A minibinder for an archaeal SH3 domain-containing protein

The target was an SH3 domain-containing protein from an unclassified Candidatus Bathyarchaeota archaeon, and the sequence used may be only one domain of it.

Target sequence: MKRQRYRVVKEHRASFPYAMLASEGDEVTVGREDPEMPGWYWCKDGRGIEMWVPSTHLAIDGKKGKFTQDYNSTELDAAVGETVQRLGESLGWIECLNGQWRYGWIPLPKLEHLD

Starting binder, 76 residues with three helices: MRSKEEVLDELYARYAGGDRGAFRELLRRLNEAAERIYEEAVRAGEIRPSDSPDDVPVIREAREREAERILRELAR

The two are predicted to dock like this:
Amino acid sequence: MKRQRYRVVKEHRASFPYAMLASEGDEVTVGREDPEMPGWYWCKDGRGIEMWVPSTHLAIDGKKGKFTQDYNSTELDAAVGETVQRLGESLGWIECLNGQWRYGWIPLPKLEHLD
Amino acid sequence: MRSKEEVLDELYARYAGGDRGAFRELLRRLNEAAERIYEEAVRAGEIRPSDSPDDVPVIREAREREAERILRELAR
């Protein structure tokens, strides 16, 4: 299966200077849903890290969430014209790897599919 | 024996299919190598701490070298 590629058509800069790193089975307190990005919830983990988490990665029961897969919230800074490889997609964001071996999420509207 | 690109295609396909361990281990090793070189260079006075250490050429090169080493190992 061929890797899917995107071209960056709008600059992306990470919204947070920190990341949430979670393993499958880790628990979080589930807070508010983002009013503009349905399915993204503001969560707090056991270390006190607060971050947006996509519901595709959580089993949610009220205010409790449990990761159903590993999650790394890191966003990838990207300049217009760069090419990135798609690793996955969740609720309007693309998991990416760039040509410098850097991982991170980029909003789909900032990307143009090449393949 | 597989090429570097074929190994990467396999890792991508496995990741997309839910088998994420090998790709995550690759990324973990890359970050470790970059961090080790960064710490050594700062200790040696060869670079100063910076707001964007990933943009420092020696750190970028270390990440690239480690990636190539890992892909070669996996190509066996």

The site included the target's strand residues W101, R102 and Y103, the neighbouring loop residue Q100, and the nonpolar L87 and L97, along with the charged R3 and D70. All structures and effects on binding described here came from computer prediction, with no laboratory measurement. Each design was compared with the parent sequence, meaning the best one up to that point. Substitutions always refer to the binder.

1. For L8I/F23I/L27A, the predicted binding outlook was strongly negative. In the parent, L8 on helix 1 lay against target R3 and W101, while on helix 2, F23 covered target L87 and L97 and L27 met target Y103. The variant could not be placed reliably. Reshaping or shrinking these nonpolar side chains together probably spoiled the fit, though none could be blamed individually.

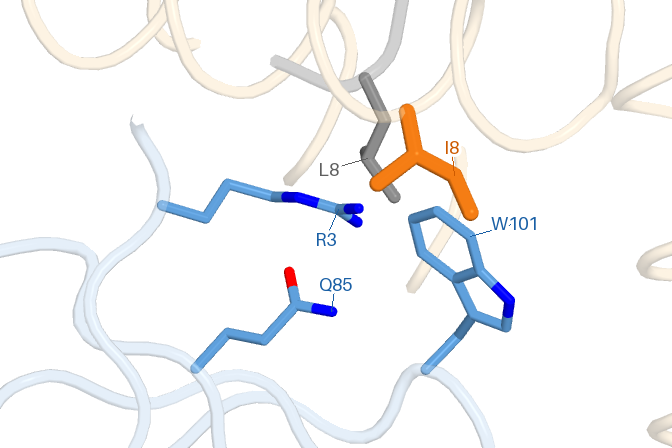
L8I near target R3, Q85 and W101, with the old side chain gray, the new one orange and target residues blue. Here and below, any dashes link polar atoms that lie close in one sampled model; the text goes by what most predictions agree on, which may be fewer bonds.

2. For L26F, the predicted strength of binding shrank. This helix 2 position touched target W101 as either leucine or phenylalanine, but binder L71 lost its contact with the same tryptophan. The larger ring may have disturbed how neighbouring side chains shared that surface.

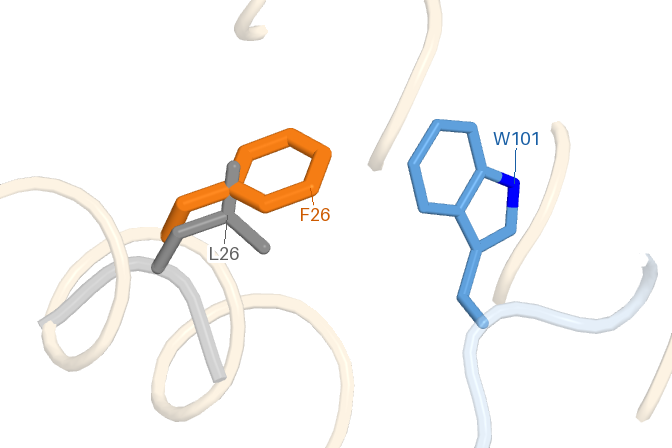
L26F beside target W101.

3. The F23Y variant was a keeper, predicted to bind better, and became the parent. Phenylalanine had rested on target L87 and L97, whereas tyrosine only grazed L87, and the binder shifted. Binder Y12 and Y15 lost packing contacts, but K4 reached target W101, and N31 settled against target Y103 and hydrogen-bonded to its backbone. The benefit plausibly came from this new seating more than from the tyrosine's own contacts.

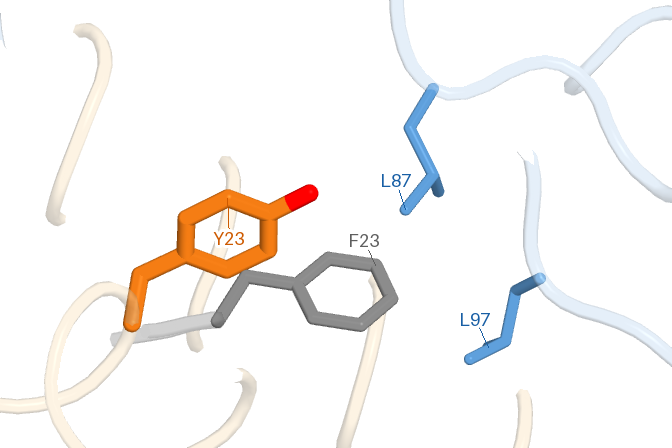
F23Y with target L87 and L97.

4. R24H/L27V/D54L was flagged for a large predicted affinity loss. Previously, R24 on helix 2 had formed a salt bridge with target D70, L27 had met target Y103, and the loop residue D54 had touched target Q100 near the like-charged target E82. No dependable arrangement emerged for the variant, so the effects could not be separated.

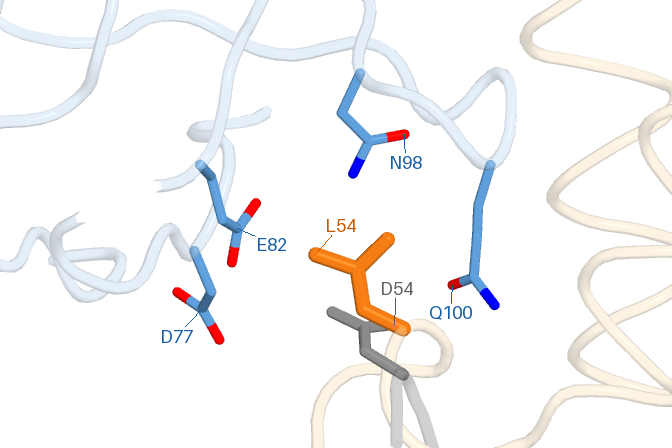
D54L with target D77, E82, N98 and Q100.

5. Against the parent, L27V lost heavily on predicted binding. Valine still touched target Y103, but binder A34 came away from target R102, and new contacts from binder A16 to target M1 and binder D54 to target R102 did not compensate. Valine is shorter than leucine and less favorable in a helix, and either property could have mattered.

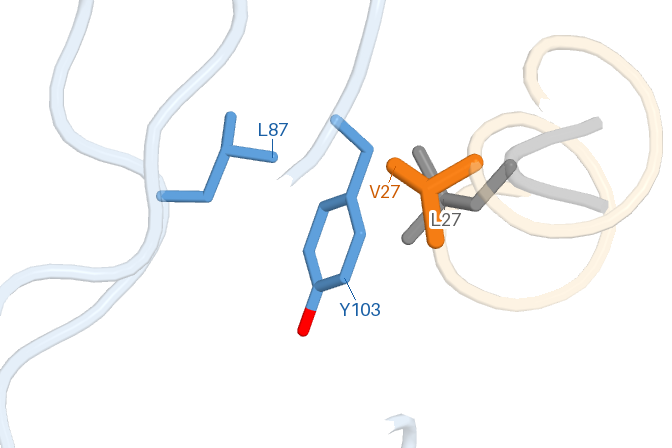
L27V with target L87 and Y103.

6. The computed outlook for L8I/D9E/R24N was sharply negative. On helix 1, position 8 moved from target R3 to W101, and position 9 gave up its salt bridge with target R3, merely brushing target K2. N24 kept a hydrogen bond to target D70 but had no charge to pair with it. Losing charge pairs on both helices may have hurt, although no substitution was isolated.

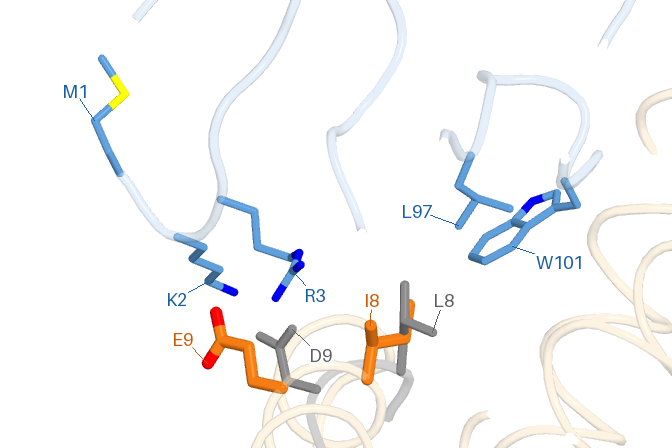
L8I/D9E with target M1, K2, R3, L97 and W101.

7. With R63N, the predicted strength of binding persisted, and the parent was retained. The helix 3 arginine had sat close to the similarly charged target R102, while asparagine leaned on target Q100. Binder P53 also reached that glutamine as binder D54 and R60 left it. Any relief of repulsion brought no net benefit.

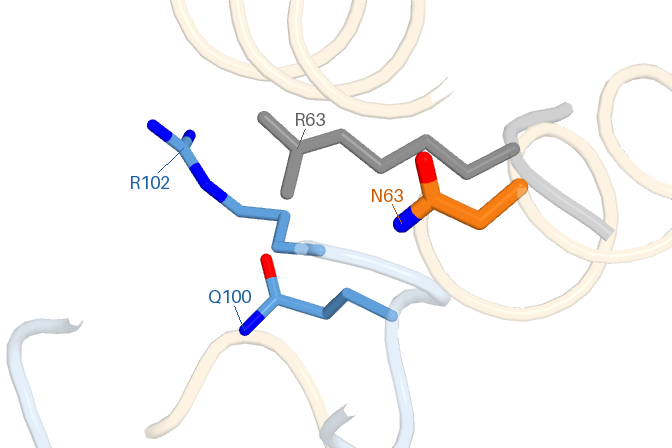
R63N with target Q100 and R102.

8. The L8W/L30Y/D54P variant was dropped, with far worse predicted binding. L8 had contacted target R3, L30 on helix 2 target W101, and D54 target Q100. The variant had no trustworthy placement. Bulky aromatics could have crowded the interface, or proline could have constrained the loop unfavorably.

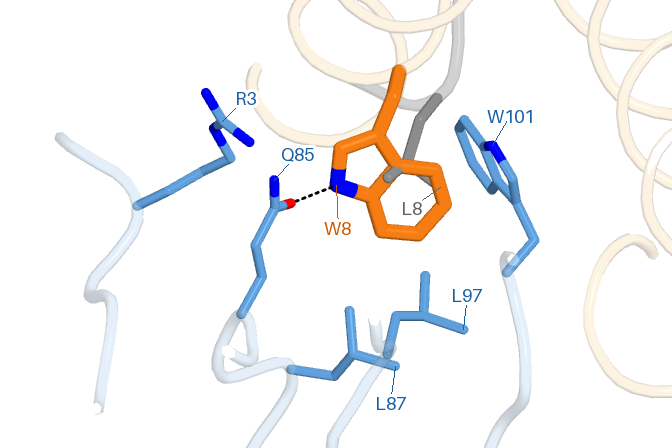
L8W with target R3, Q85, L87, L97 and W101.

9. Y15H/N31E/L71N was flagged for a severe predicted affinity loss. Y15 on helix 1 had only skimmed target D70, but N31 on helix 2 had bonded to the backbone of target Y103, and L71 on helix 3 had lain against target W101. The variant's position was uncertain. Glutamate normally cannot donate a hydrogen bond, and asparagine is a poor nonpolar partner, making both plausible culprits.

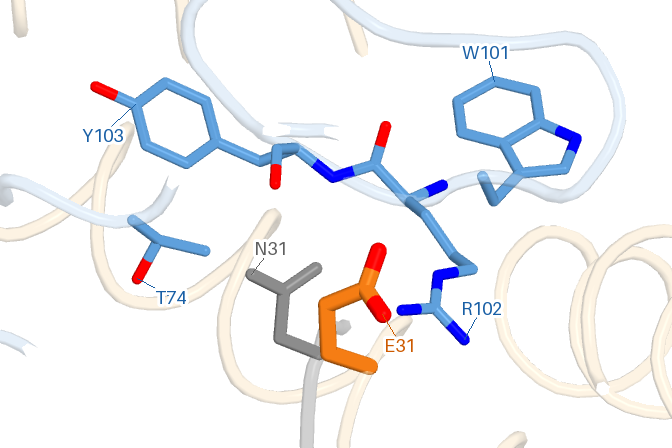
N31E, with the variant laid onto the earlier design's pose, near target T74, W101, R102 and Y103.

10. Against the parent, N31E alone lost on modelled binding. Glutamate gained a salt bridge with target R102 but surrendered asparagine's packing and backbone hydrogen bond at target Y103. Binder Y12 and L30 picked up contacts with target L87 and L97, respectively, without rescuing it. A well-placed neutral amide apparently suited this spot better than a charge pair.

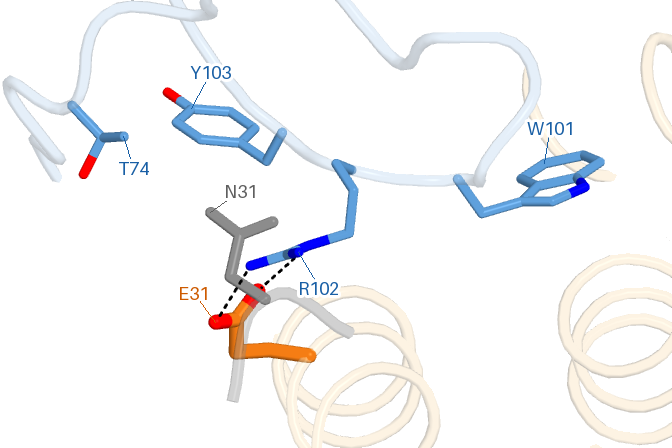
N31E with target T74, W101, R102 and Y103.

11. For R24H/A34N/E35D, the predicted binding outlook was positive, and all were carried forward. Along helix 2, H24 stayed against target D70 without the former salt bridge. Where A34 had touched target R102, N34 hydrogen-bonded to the backbone of target Q100. D35 formed a salt bridge with target R102, whereas E35 had had no steady partner. Binder D54 also gained a hydrogen bond to target Q100. These polar contacts may have outweighed the lost charge pair, but the credit belonged to the set.

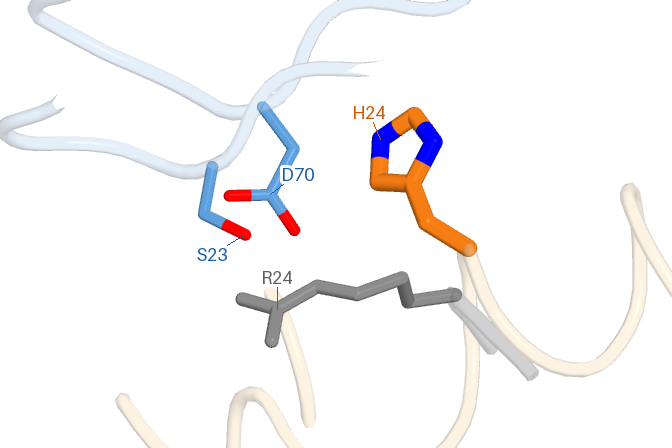
R24H with target S23 and D70.

12. With G17A, the computed strength of binding held steady, so the parent stood. Neither residue at this helix 1 position made lasting contact with the target, consistent with an added methyl group mattering little.

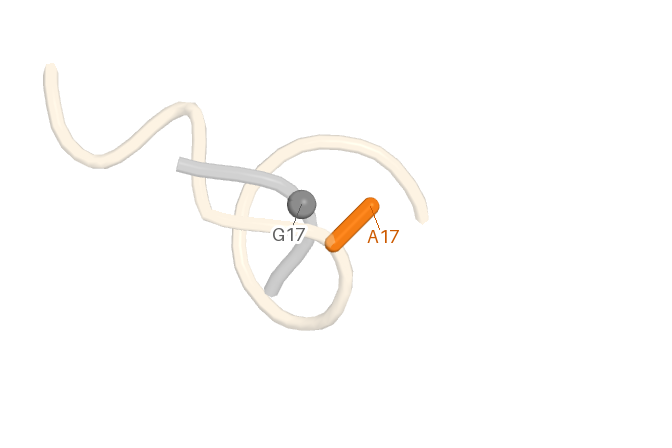
G17A, with no target residue close enough to be drawn.

13. The A67M variant was dropped, predicted to bind much worse. A67 on helix 3 had sat directly against target W101, and with methionine the complex could not be modelled with confidence. The tryptophan probably left too little room for a long side chain.

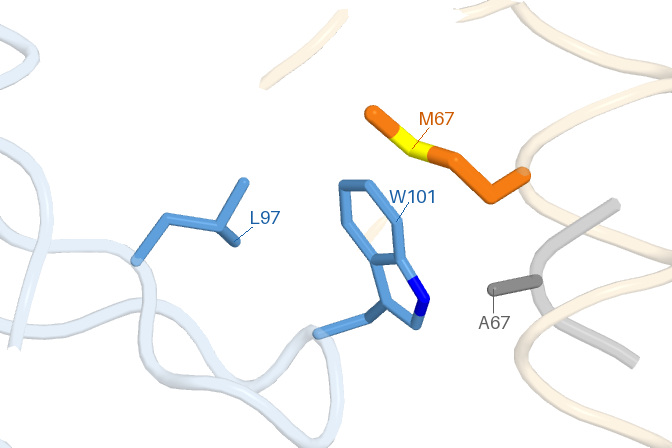
A67M with target L97 and W101.

14. I59V was flagged as probably neutral for predicted affinity and was not adopted. The helix 3 isoleucine had scarcely reached target Q100, and valine had no steady target contact. Binder L8 gained a contact with target W101, to little apparent effect.

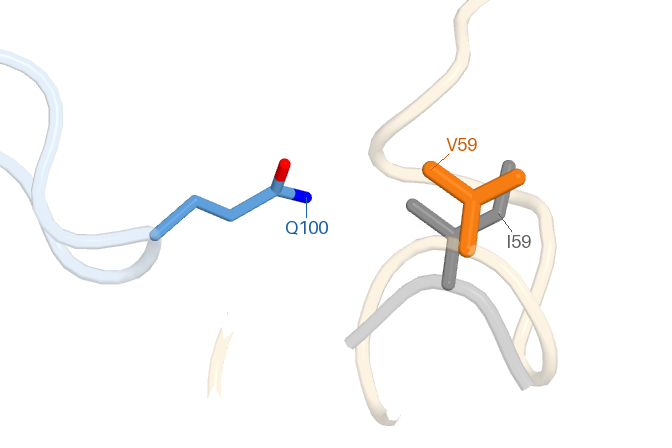
I59V near target Q100.

15. Against the parent, H24R/N31R/D54S lost badly on predicted binding. R24 formed salt bridges with target E24 and D70, and S54 bonded to target Q100 through its own backbone. However, R31 abandoned target R102 and Y103, only glancing off target L21 and N72. Binder D35 lost its salt bridge, and binder N34 switched its backbone partner from target Q100 to W101. The result fitted an important role for N31, without isolating it.

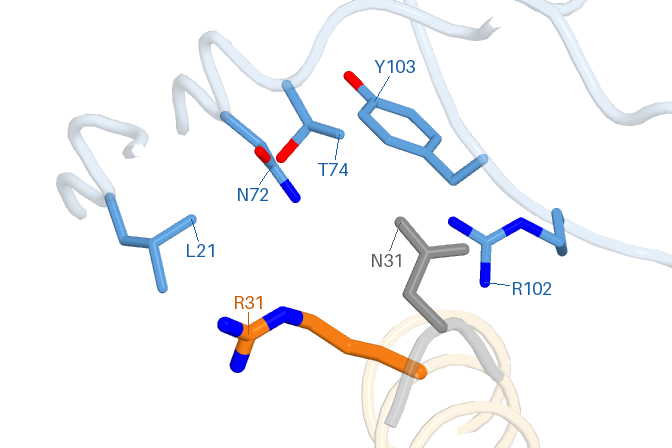
N31R with target L21, N72, T74, R102 and Y103.

16. The modelled binding outlook for L71Y was very negative. L71 had been part of the helix 3 surface against target W101, and the tyrosine variant found no reliable seat. Together with the earlier design containing L71N, this suggested a preference for a medium-sized nonpolar residue.

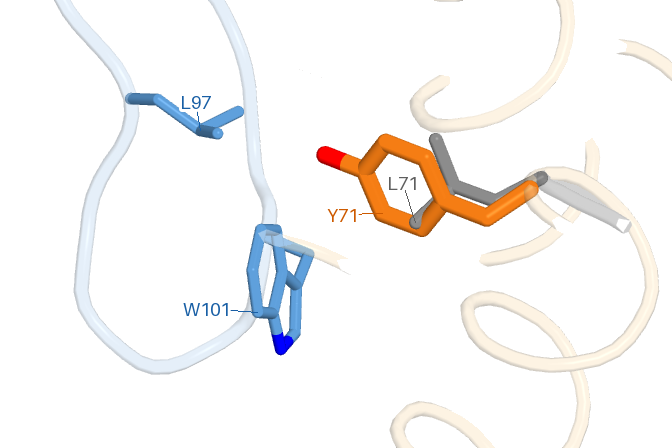
L71Y with target L97 and W101.

17. For R28I, the predicted strength of binding grew, and it became the new parent. The helix 2 arginine had hardly met target L21, whereas isoleucine nestled against it, and binder N34 added contact with target R102. Matching an exposed leucine with a nonpolar side chain probably extended the buried surface.

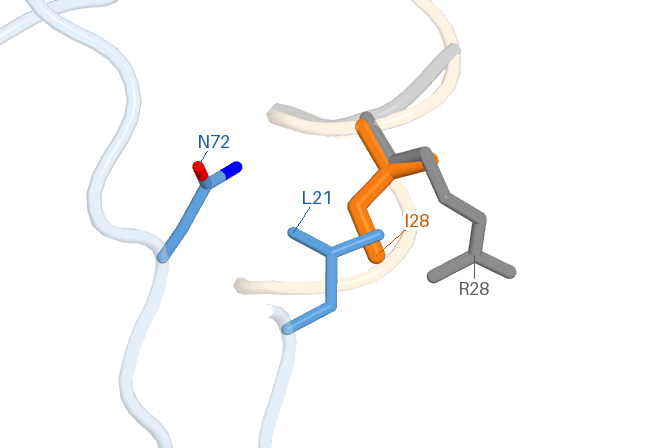
R28I with target L21 and N72.

18. The D54L variant brought no predicted gain or loss and was set aside. Leucine removed the like charge near target E82 but also the hydrogen bond to target Q100, and only brushed target A79, E82 and Q100. These effects may have cancelled. Its neutrality here suggested that D54L had not driven the loss in design 4.

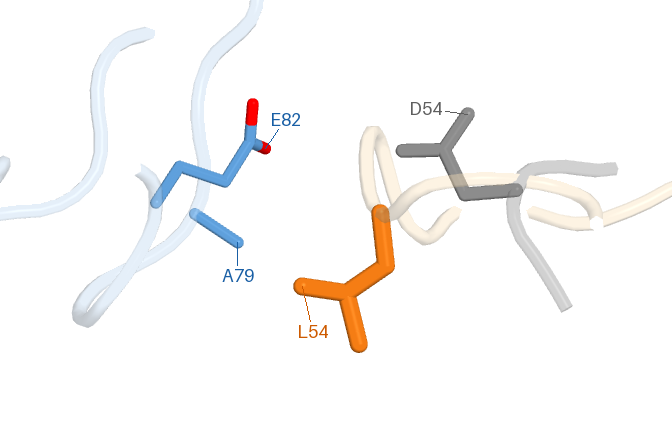
D54L, with the old binder laid onto the new pose, near target A79 and E82.

19. L27V, now in the updated parent, was flagged for a large predicted affinity loss. Valine again kept contact with target Y103. Binder Y15 and Y23 gained contacts with target Q69 and L87, respectively, while binder R20 lost its salt bridge to target E24 and binder R63 its packing with target Q100. The contacts did not fully explain the size of the loss, but it echoed design 5.

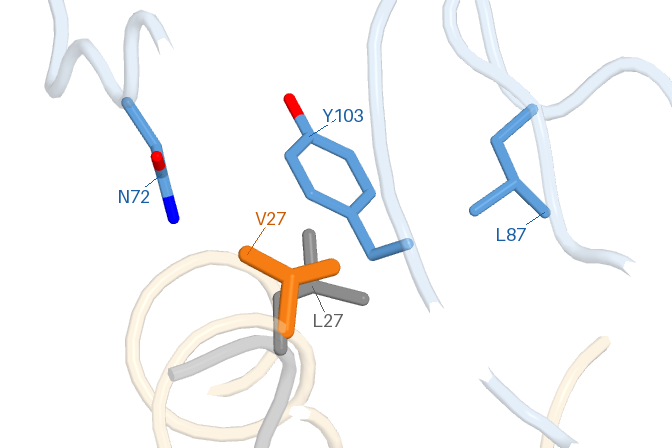
L27V with target N72, L87 and Y103.

The best design overall was design 17, which carried F23Y/R24H/R28I/A34N/E35D. It was predicted to bind far better than the start, with a confidently modelled interface.

Final sequence: MRSKEEVLDELYARYAGGDRGAYHELLIRLNEANDRIYEEAVRAGEIRPSDSPDDVPVIREAREREAERILRELAR

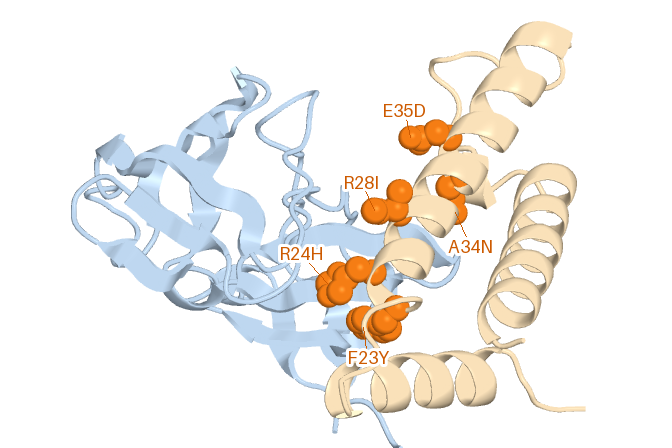
The whole final complex, with the target pale blue, the binder pale orange and side chains that differ from the start as orange spheres.

The predictions favored a close nonpolar fit around target W101, supplied by binder L30, A67 and L71 and flanked by K4 and E5. Small alanine suited position 67 and leucine position 71, and added bulk at 26, 67 or 71 was disfavored. At target Y103, they favored leucine at binder position 27 and an asparagine at 31 that could bond to the backbone. They also preferred a nonpolar I28 against target L21, and tyrosine at position 23, apparently for the seating it produced.

Around this core, the favored binder polar residues were N34 at the backbone of target Q100, D35 at target R102 and H24 at target D70, all introduced together, while the original D9 paired with target R3. Binder positions 17, 54, 59 and 63 tolerated the single substitutions tried. The changes to avoid, by these predictions, were crowding the target's tryptophan, shortening binder L27, and replacing binder N31 with a charged residue, even one that gained a salt bridge.